Researcher: The target is a histidine phosphatase family protein from Oscillospiraceae.

Target sequence: MREFRQSSRMPDMELLLIRHAPTPGNLEKRYIGRTDEPIMQPLPVPIPSYPQVERVYISPMLRCRQTAQLLFGGCKPLILEDLRECDFGAFEGKKYAQLCGDSRYRAWIAGELDAPPGGESAAAFRSRCCAAFGHAVRLCIRDKIARAAFVAHGGTLMAILERYANAREAQSFYAWQAAPLCGWAAKTTPDAWIREQALFDIQSIGG

Starting minibinder sequence: MESVEELLDKIEEALEENDMEEVKETFYKLISNYGGDIPEENEERLEELLNIFIKKADQADKKTREIIAEFFAYLGLS

Folding the sequences together gives this model.
């Protein structure tokens, strides 16, 4: 490879995709989507240290705003409404034990019901999360951001990573799970994003 | 009826042998027999085995996706 080609490579943009800190409902294993709970006080887990970022995008939910302040308090967050967690409708606030005998819940788990009653389909949820992330990445490219963070939800991170991980690192939806305050560091370049909408060098972070 | 520990042992063995049909059947038996009554002390091991299954299993298979969704919900991993 010629020296010229190496010296002209665009620097990687790093994207930190982080799940919010735990809430009481998370600890009780309840469905928490549109339910707007605060994070635990005190937090039941250690707070990871993350590198400084030039920009922070957050879900509008209180738990994400609080987490962004905790991890990136020197950076005013930019709210992306469409990064919010899936709306679980009638299942909000309930545990598996309360739902496992519910015929609508059984149908939803089986893929026979597209959405929780009064809630959001997986397809709609995934589509809006991916569109919001893609919009933010284009803004970061336009503004020449070297590192940005996204503070959102377990489902949101899984949807984004399933869609945008490059072919060599692709994994199924649930393989992209993250514990609270943890997540994934990924890279892209203007060329990789514009040509392929691809994330690469994806590594777990915060654990 | 097999205990939770015996079912987890069977899942682990089947995963090591790449017998995905046995893995699915045994996960299903676990939730059918115990539902929301799996002892808390078994949850860490259950999660570990679920994560191995997530990485090995064919996610195009509907039964696989249903089992994963079920245990993801049970363990509160969403």
């Amino acid at each position: 490879m010629r020296e010229f080609r190496q010296s002209s490579r665009m620097p990687d943009m790093e994207l930190l995709l982080i799940r919010h800190a735990p809430t009481p409902g998370n600890l009780e294993k309840r469905y928490i989507g549109r339910t707007d709970e605060p994070i635990m006080q005190p937090l039941p887990v250690p707070i990871p240290s993350y590198p400084q970022v030039e920009r922070v995008y957050i879900s509008p939910m209180l738990r994400c705003r609080q987490t962004a302040q905790l991890l990136f308090g020197g950076c005013k967050p930019l709210i992306l409404e469409d990064l919010r967690e899936c709306d679980f409708g009638a299942f909000e606030g309930k545990k598996y034990a309360q739902l496992c005998g519910d015929s609508r819940y059984r149908a939803w788990i089986a893929g026979e019901l597209d959405a929780p009653p009064g809630g959001e389909s997986a397809a709609a949820f995934r589509s809006r999360c991916c569109a919001a992330f893609g919009h933010a990445v284009r803004l970061c490219i336009r503004d020449k951001i070297a590192r940005a963070a996204f503070v959102a939800h377990g489902g949101t991170l899984m949807a984004i990573l399933e869609r945008y991980a490059n072919a060599r690192e692709a994994q199924s939806f649930y393989a992209w799970q993250a514990a609270p305050l943890c997540g994934w560091a990924a890279k892209t370049t203007p060329d990789a994003w514009i040509r392929e909408q691809a994330l690469f060098d994806i590594q777990s972070i915060g654990g | 009826m097999e205990s939770v520990e015996e079912l987890l042992d069977k899942i682990e063995e089947a995963l090591e042998e790449n017998d995905m049909e046995e893995v699915k059947e045994t996960f299903y038996k676990l939730i059918s027999n115990y539902g929301g009554d799996i002892p808390e002390e078994n949850e860490e091991r259950l999660e570990e085995l679920l994560n191995i299954f997530i990485k090995k299993a064919d996610q195009a298979d509907k039964k696989t996706r249903e089992i994963i969704a079920e245990f993801f919900a049970y363990l509160g991993l969403s």

Modeller: Structures and outcomes alike are computed predictions here, not laboratory measurements.

Researcher: The first binder mutation is E70P, in helix 4. Glu70 hydrogen-bonds to and rests against target Tyr96, and forms a salt bridge with target Arg106. What happens?

Modeller: The modelled interface deteriorates sharply, leaving no reliable placement for the binder. Proline cannot make those polar contacts and probably distorts the helix too. The starting design remains the baseline.

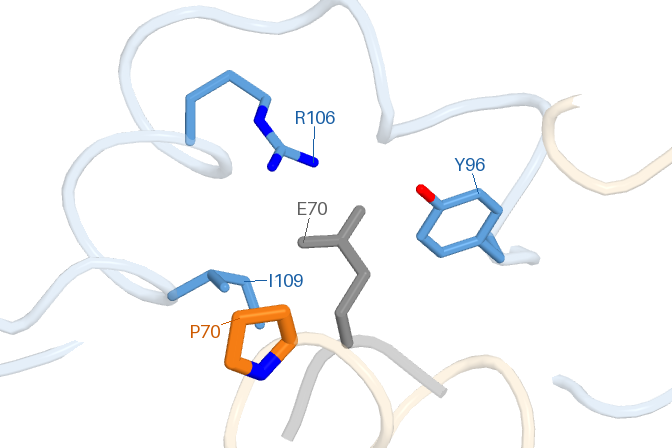
E70P is overlaid on the earlier pose, with the old side chain gray, the new one orange, and target Tyr96, Arg106 and Ile109 blue. The close-ups each come from a single predicted structure, whose polar contacts are dashed; the text counts only contacts that most of the models share.

Researcher: What about I54F with Q59V? Ile54, in helix 3, lies against target Tyr174 and Ala175, while loop residue Gln59 touches and hydrogen-bonds to target Ser172.

Modeller: The pair is predicted to destabilize the complex greatly, and the binding geometry becomes uncertain. Phenylalanine may be too bulky, and valine's side chain cannot hydrogen-bond, but their effects cannot be separated.

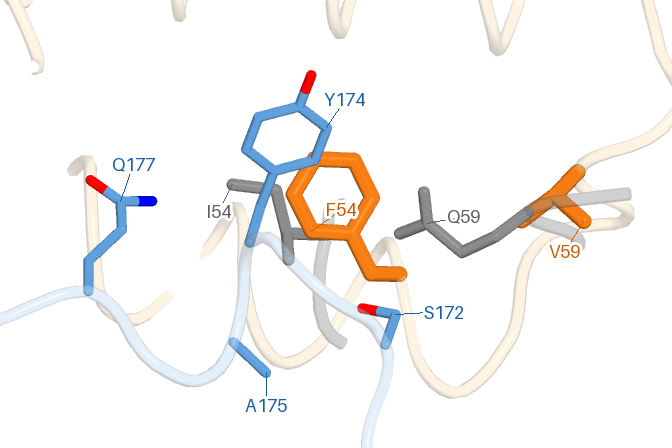
I54F and Q59V appear with target Ser172, Tyr174, Ala175 and Gln177.

Researcher: E70Y puts an aromatic ring where glutamate meets target Tyr96 and Arg106. How does it fare?

Modeller: It underperforms badly in silico, with no dependable pose. Tyrosine suits a helix better than proline does, so losing glutamate's charge and fit may be the problem both share.

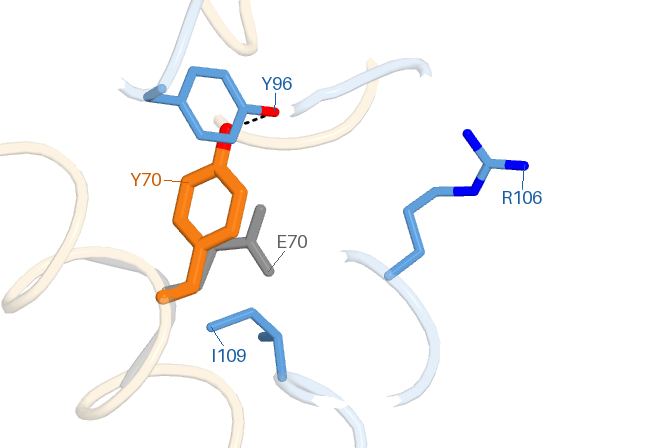
E70Y is shown beside target Tyr96, Arg106 and Ile109.

Researcher: And I54V, which shortens the side chain lying against target Tyr174 and Ala175?

Modeller: It is predicted to be harmless, without a gain, so the baseline keeps Ile54. Valine reaches both partners, which probably explains the tolerance, although binder Phe72 loses contact with target Met158.

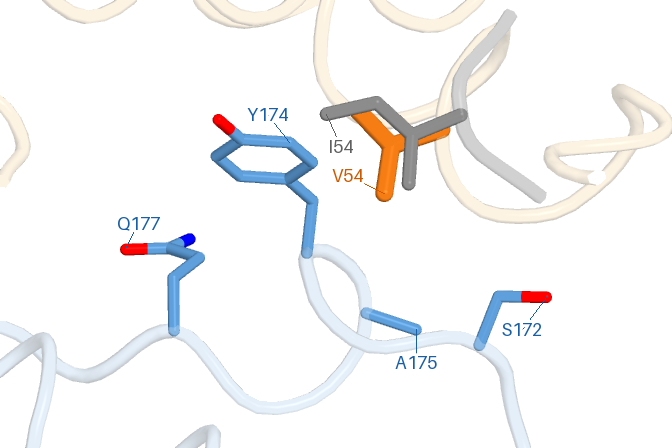
I54V is shown with target Ser172, Tyr174, Ala175 and Gln177.

Researcher: Next is E70D with L77F. Glu70 engages target Tyr96 and Arg106, while loop residue Leu77 only grazes target Arg19 and Gln177.

Modeller: Together they are predicted to be very harmful, and no trustworthy arrangement emerges. Aspartate keeps the charge but has less reach, which may matter, though either mutation could be responsible.

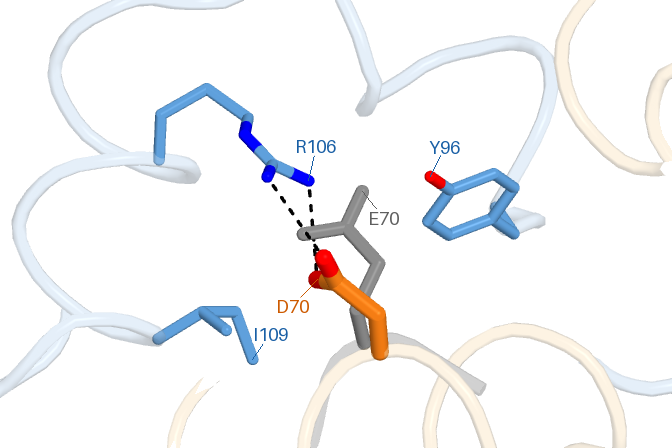
E70D appears near target Tyr96, Arg106 and Ile109.

Researcher: In helix 3, Asn51 hydrogen-bonds to target Gln177. What does N51L do?

Modeller: The modelled interface holds about level, and Asn51 stays. Leucine leans against Gln177 instead, suggesting that nonpolar contact can replace this hydrogen bond. Binder Phe72 again loses touch with target Met158.

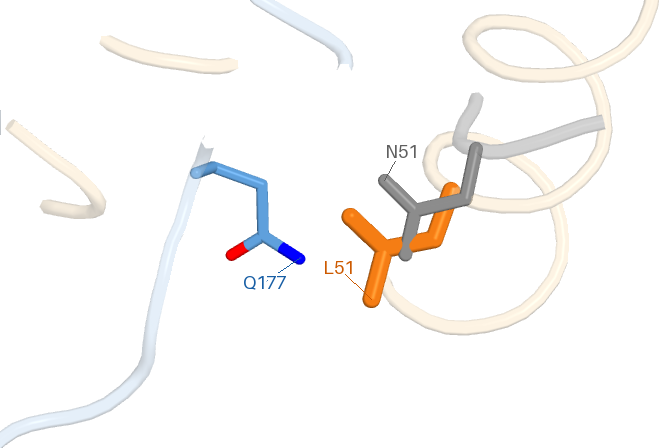
N51L is drawn with target Gln177.

Researcher: I68V trims a helix 4 residue that sits against target Tyr174. What follows?

Modeller: A large destabilization of the complex is predicted, with no credible pose to inspect. Valine is just one carbon smaller, so the fit against this ring may be more exacting than at binder position 54.

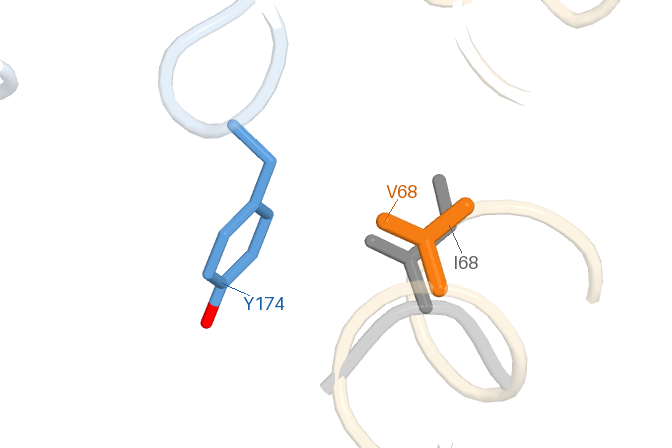
I68V is shown next to target Tyr174.

Researcher: How about A69F with L77E? Ala69, in helix 4, lightly brushes target Ile109 and Tyr174, as Leu77 does target Arg19 and Gln177.

Modeller: This mutant falls far below the baseline in silico, and its placement is unresolved. Either the added bulk or the new negative charge might be at fault.

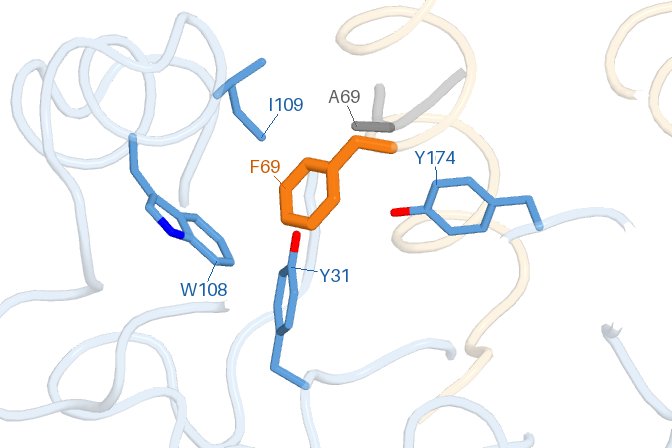
A69F appears among target Tyr31, Trp108, Ile109 and Tyr174.

Researcher: Now E70D comes with F72Q. Glu70 contacts target Tyr96 and Arg106, and Phe72, also in helix 4, nestles against target Met158, Tyr174 and Gln177.

Modeller: The modelled interface deteriorates severely. Asp70 keeps the salt bridge and touches Tyr96 but lacks the hydrogen bond. Gln72 still meets Tyr174 and hydrogen-bonds to Gln177, but leaves Met158. Earlier mutants lose Met158 harmlessly, so the missing Tyr96 bond or aromatic bulk seems the likelier cause.

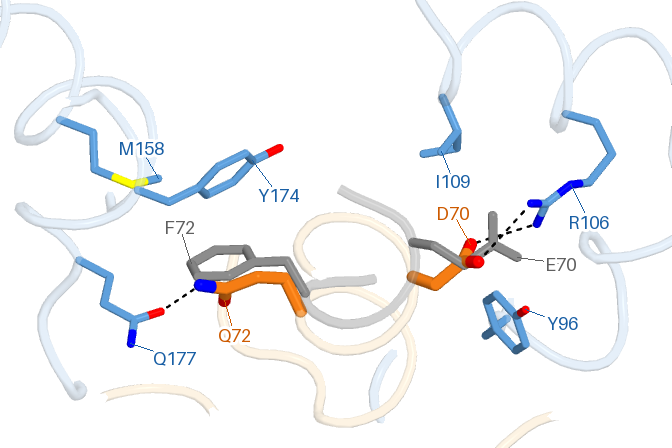
E70D and F72Q are shown with target Tyr96, Arg106, Ile109, Met158, Tyr174 and Gln177.

Researcher: Tyr74, in helix 4, rests on target Tyr96. What comes of Y74I?

Modeller: The modelled interface improves, making this mutant the baseline. Ile74 still contacts Tyr96, binder Ala73 now joins it, and binder Glu70 gains contact with target Ile109. The smaller hydrophobic side chain may let the helix settle closer.

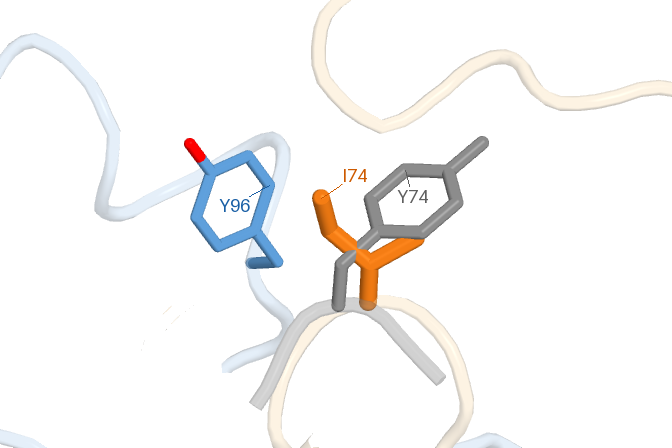
Y74I is drawn beside target Tyr96.

Researcher: On that baseline, what does L77F do alone, given leucine's marginal contact with target Arg19 and Gln177?

Modeller: It is predicted to be harmful, so Leu77 stays. Phenylalanine makes fuller contact with Gln177, which leaves the decline unexplained.

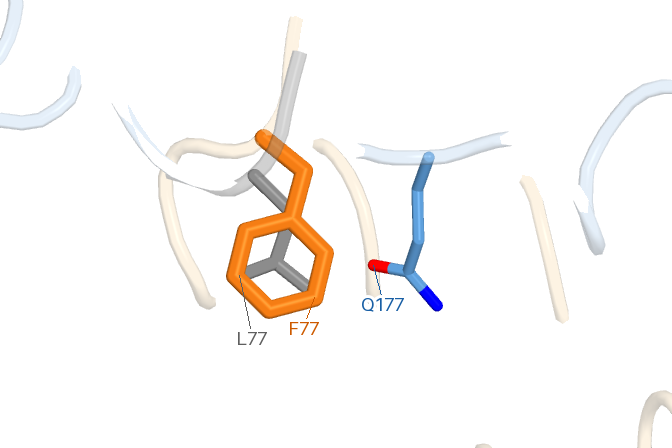
L77F appears with target Gln177.

Researcher: Next, E70K comes with the reversion I74Y. Both existing residues touch target Tyr96, and Glu70 also hydrogen-bonds to it, meets target Ile109 and pairs with target Arg106.

Modeller: The mutant underperforms heavily in silico and has no convincing pose. Lysine probably faces repulsion from Arg106, but the reversion also undoes a helpful mutation, so charge cannot take all the blame.

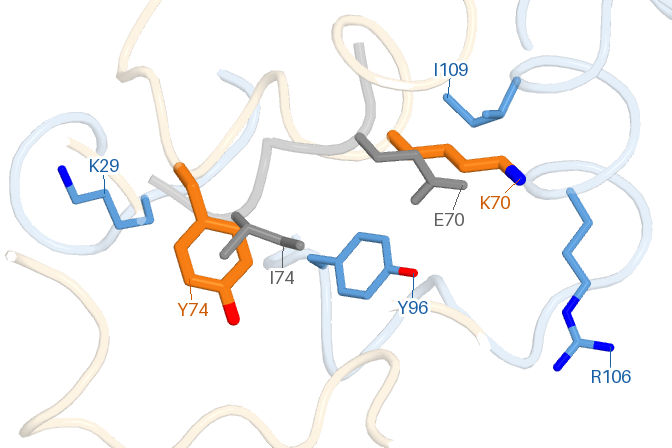
E70K and I74Y are shown with target Lys29, Tyr96, Arg106 and Ile109.

Researcher: What about A69F alone, where alanine just skims target Ile109 and Tyr174?

Modeller: It is predicted to be neutral and is not carried forward. The ring lies against target Trp108 and Ile109, while binder Gln59 loses its hydrogen bond to target Ser172, perhaps cancelling any gain. This casts suspicion on L77E in the earlier pair, although the baseline differs.

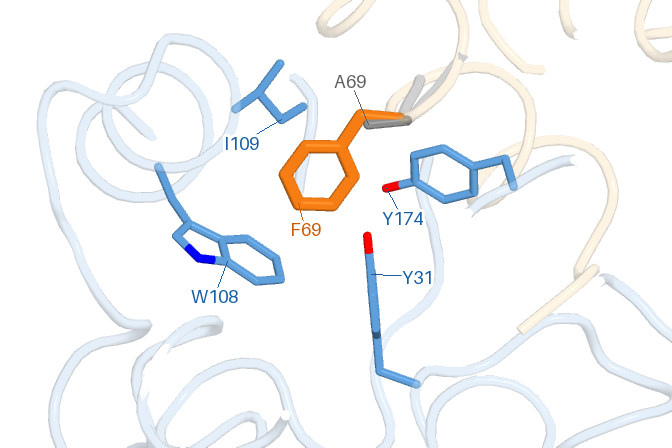
A69F is drawn with target Tyr31, Trp108, Ile109 and Tyr174.

Researcher: And E47L with K62H? Glu47, in helix 3, scarcely reaches target Gln177. Lys62, in helix 4, hydrogen-bonds to the backbone of target Ala110.

Modeller: The mutant roughly matches the baseline in silico, and neither mutation is kept. Leu47 remains peripheral, and His62 has no consistent target contact. The lysine's hydrogen bond therefore seems dispensable, at least in this pairing.

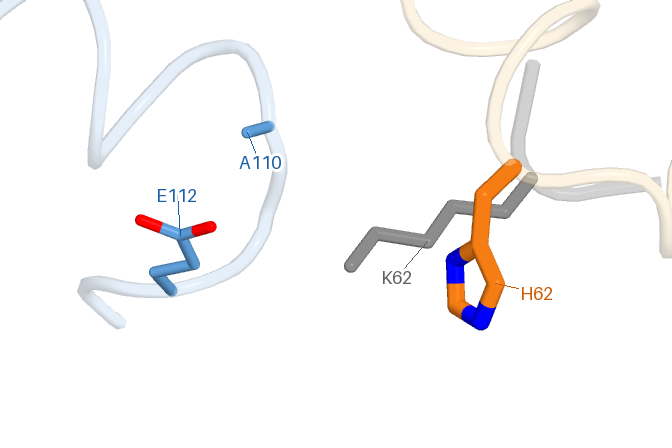
K62H appears near target Ala110 and Glu112.

Researcher: L77D places an acid where leucine faintly contacts target Arg19 and Gln177. What is the result?

Modeller: It is predicted to destabilize the complex strongly. Aspartate only grazes Gln177 and forms no salt bridge with Arg19, while binder Glu70 loses contact with target Ile109. Leucine may help position the end of the binder in a way that neither an acid nor phenylalanine reproduces.

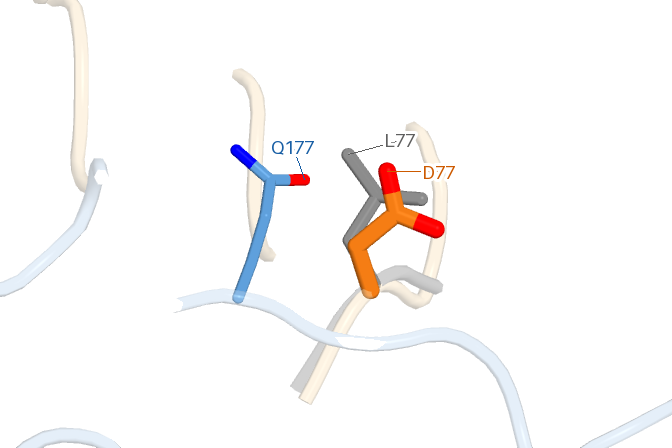
L77D is shown beside target Gln177.

Researcher: What about A69R with S78F? Ala69 has slight contact with target Ile109 and Tyr174, and Ser78, in the terminal loop, hydrogen-bonds through its backbone to target Arg19.

Modeller: This mutant outperforms the baseline in silico and replaces it. Arg69 hydrogen-bonds to the backbones of target Trp108 and Ile109 and lies along both residues and Tyr174. Phe78 keeps the Arg19 bond and adds contact with target Arg30 and Tyr31. Arginine plausibly suits carbonyls near the end of a target helix, while the ring covers more loop surface, but neither mutation can be credited alone.

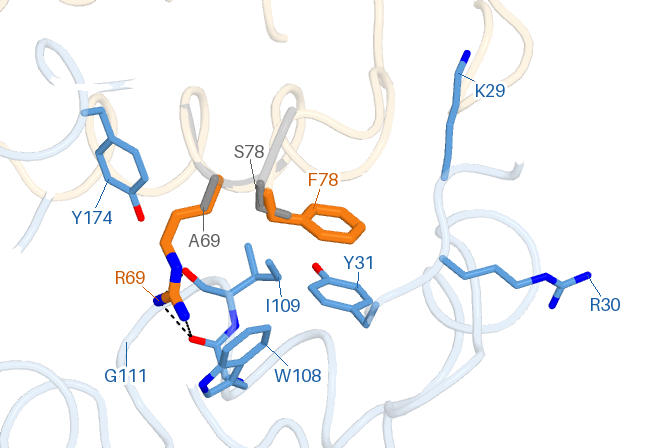
A69R and S78F appear with target Lys29, Arg30, Tyr31, Trp108, Ile109, Gly111 and Tyr174.

Researcher: Which design is best overall?

Modeller: The one carrying A69R, Y74I and S78F, which far outperforms the start in silico and has a confidently predicted interface.

Final sequence: MESVEELLDKIEEALEENDMEEVKETFYKLISNYGGDIPEENEERLEELLNIFIKKADQADKKTREIIREFFAILGLF

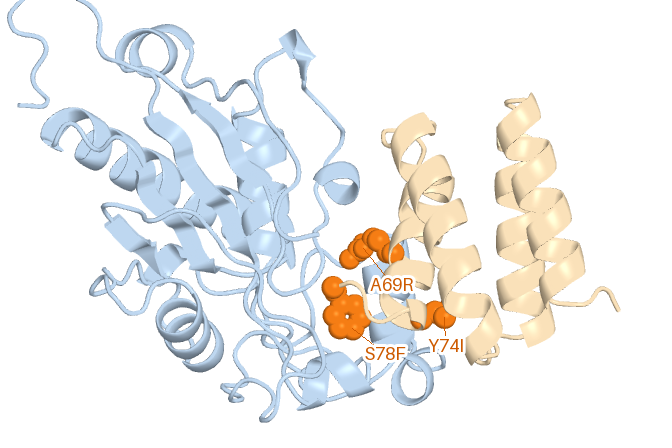
The final complex shows the target in pale blue, the binder in pale orange, and side chains that differ from the start as orange spheres.

Researcher: So what does this target want from a binder?

Modeller: The predictions favor an interface built around binder helix 4. Position 70 prefers glutamate, with the charge to pair with target Arg106 and the reach to hydrogen-bond to target Tyr96. Beside that tyrosine, binder position 74 does better with isoleucine than with another tyrosine.

Target Tyr174 appears to want hydrophobic neighbours, supplied by binder Ile54, Ile68 and Phe72. Valine is tolerated at 54 but not at 68, while the case for Phe72 rests on a double mutant. Binder Arg69 and Phe78 are favored as a pair, offering hydrogen bonds to the target backbone and an aromatic surface to its Arg30 and Tyr31. Binder positions 47, 51 and 62 look more forgiving.

The predictions argue against replacing binder Glu70, shortening Ile68, or exchanging Leu77 for an acid or phenylalanine, however little of the target that leucine touches. They also disfavor combining a bulky ring at 54 with valine in place of Gln59.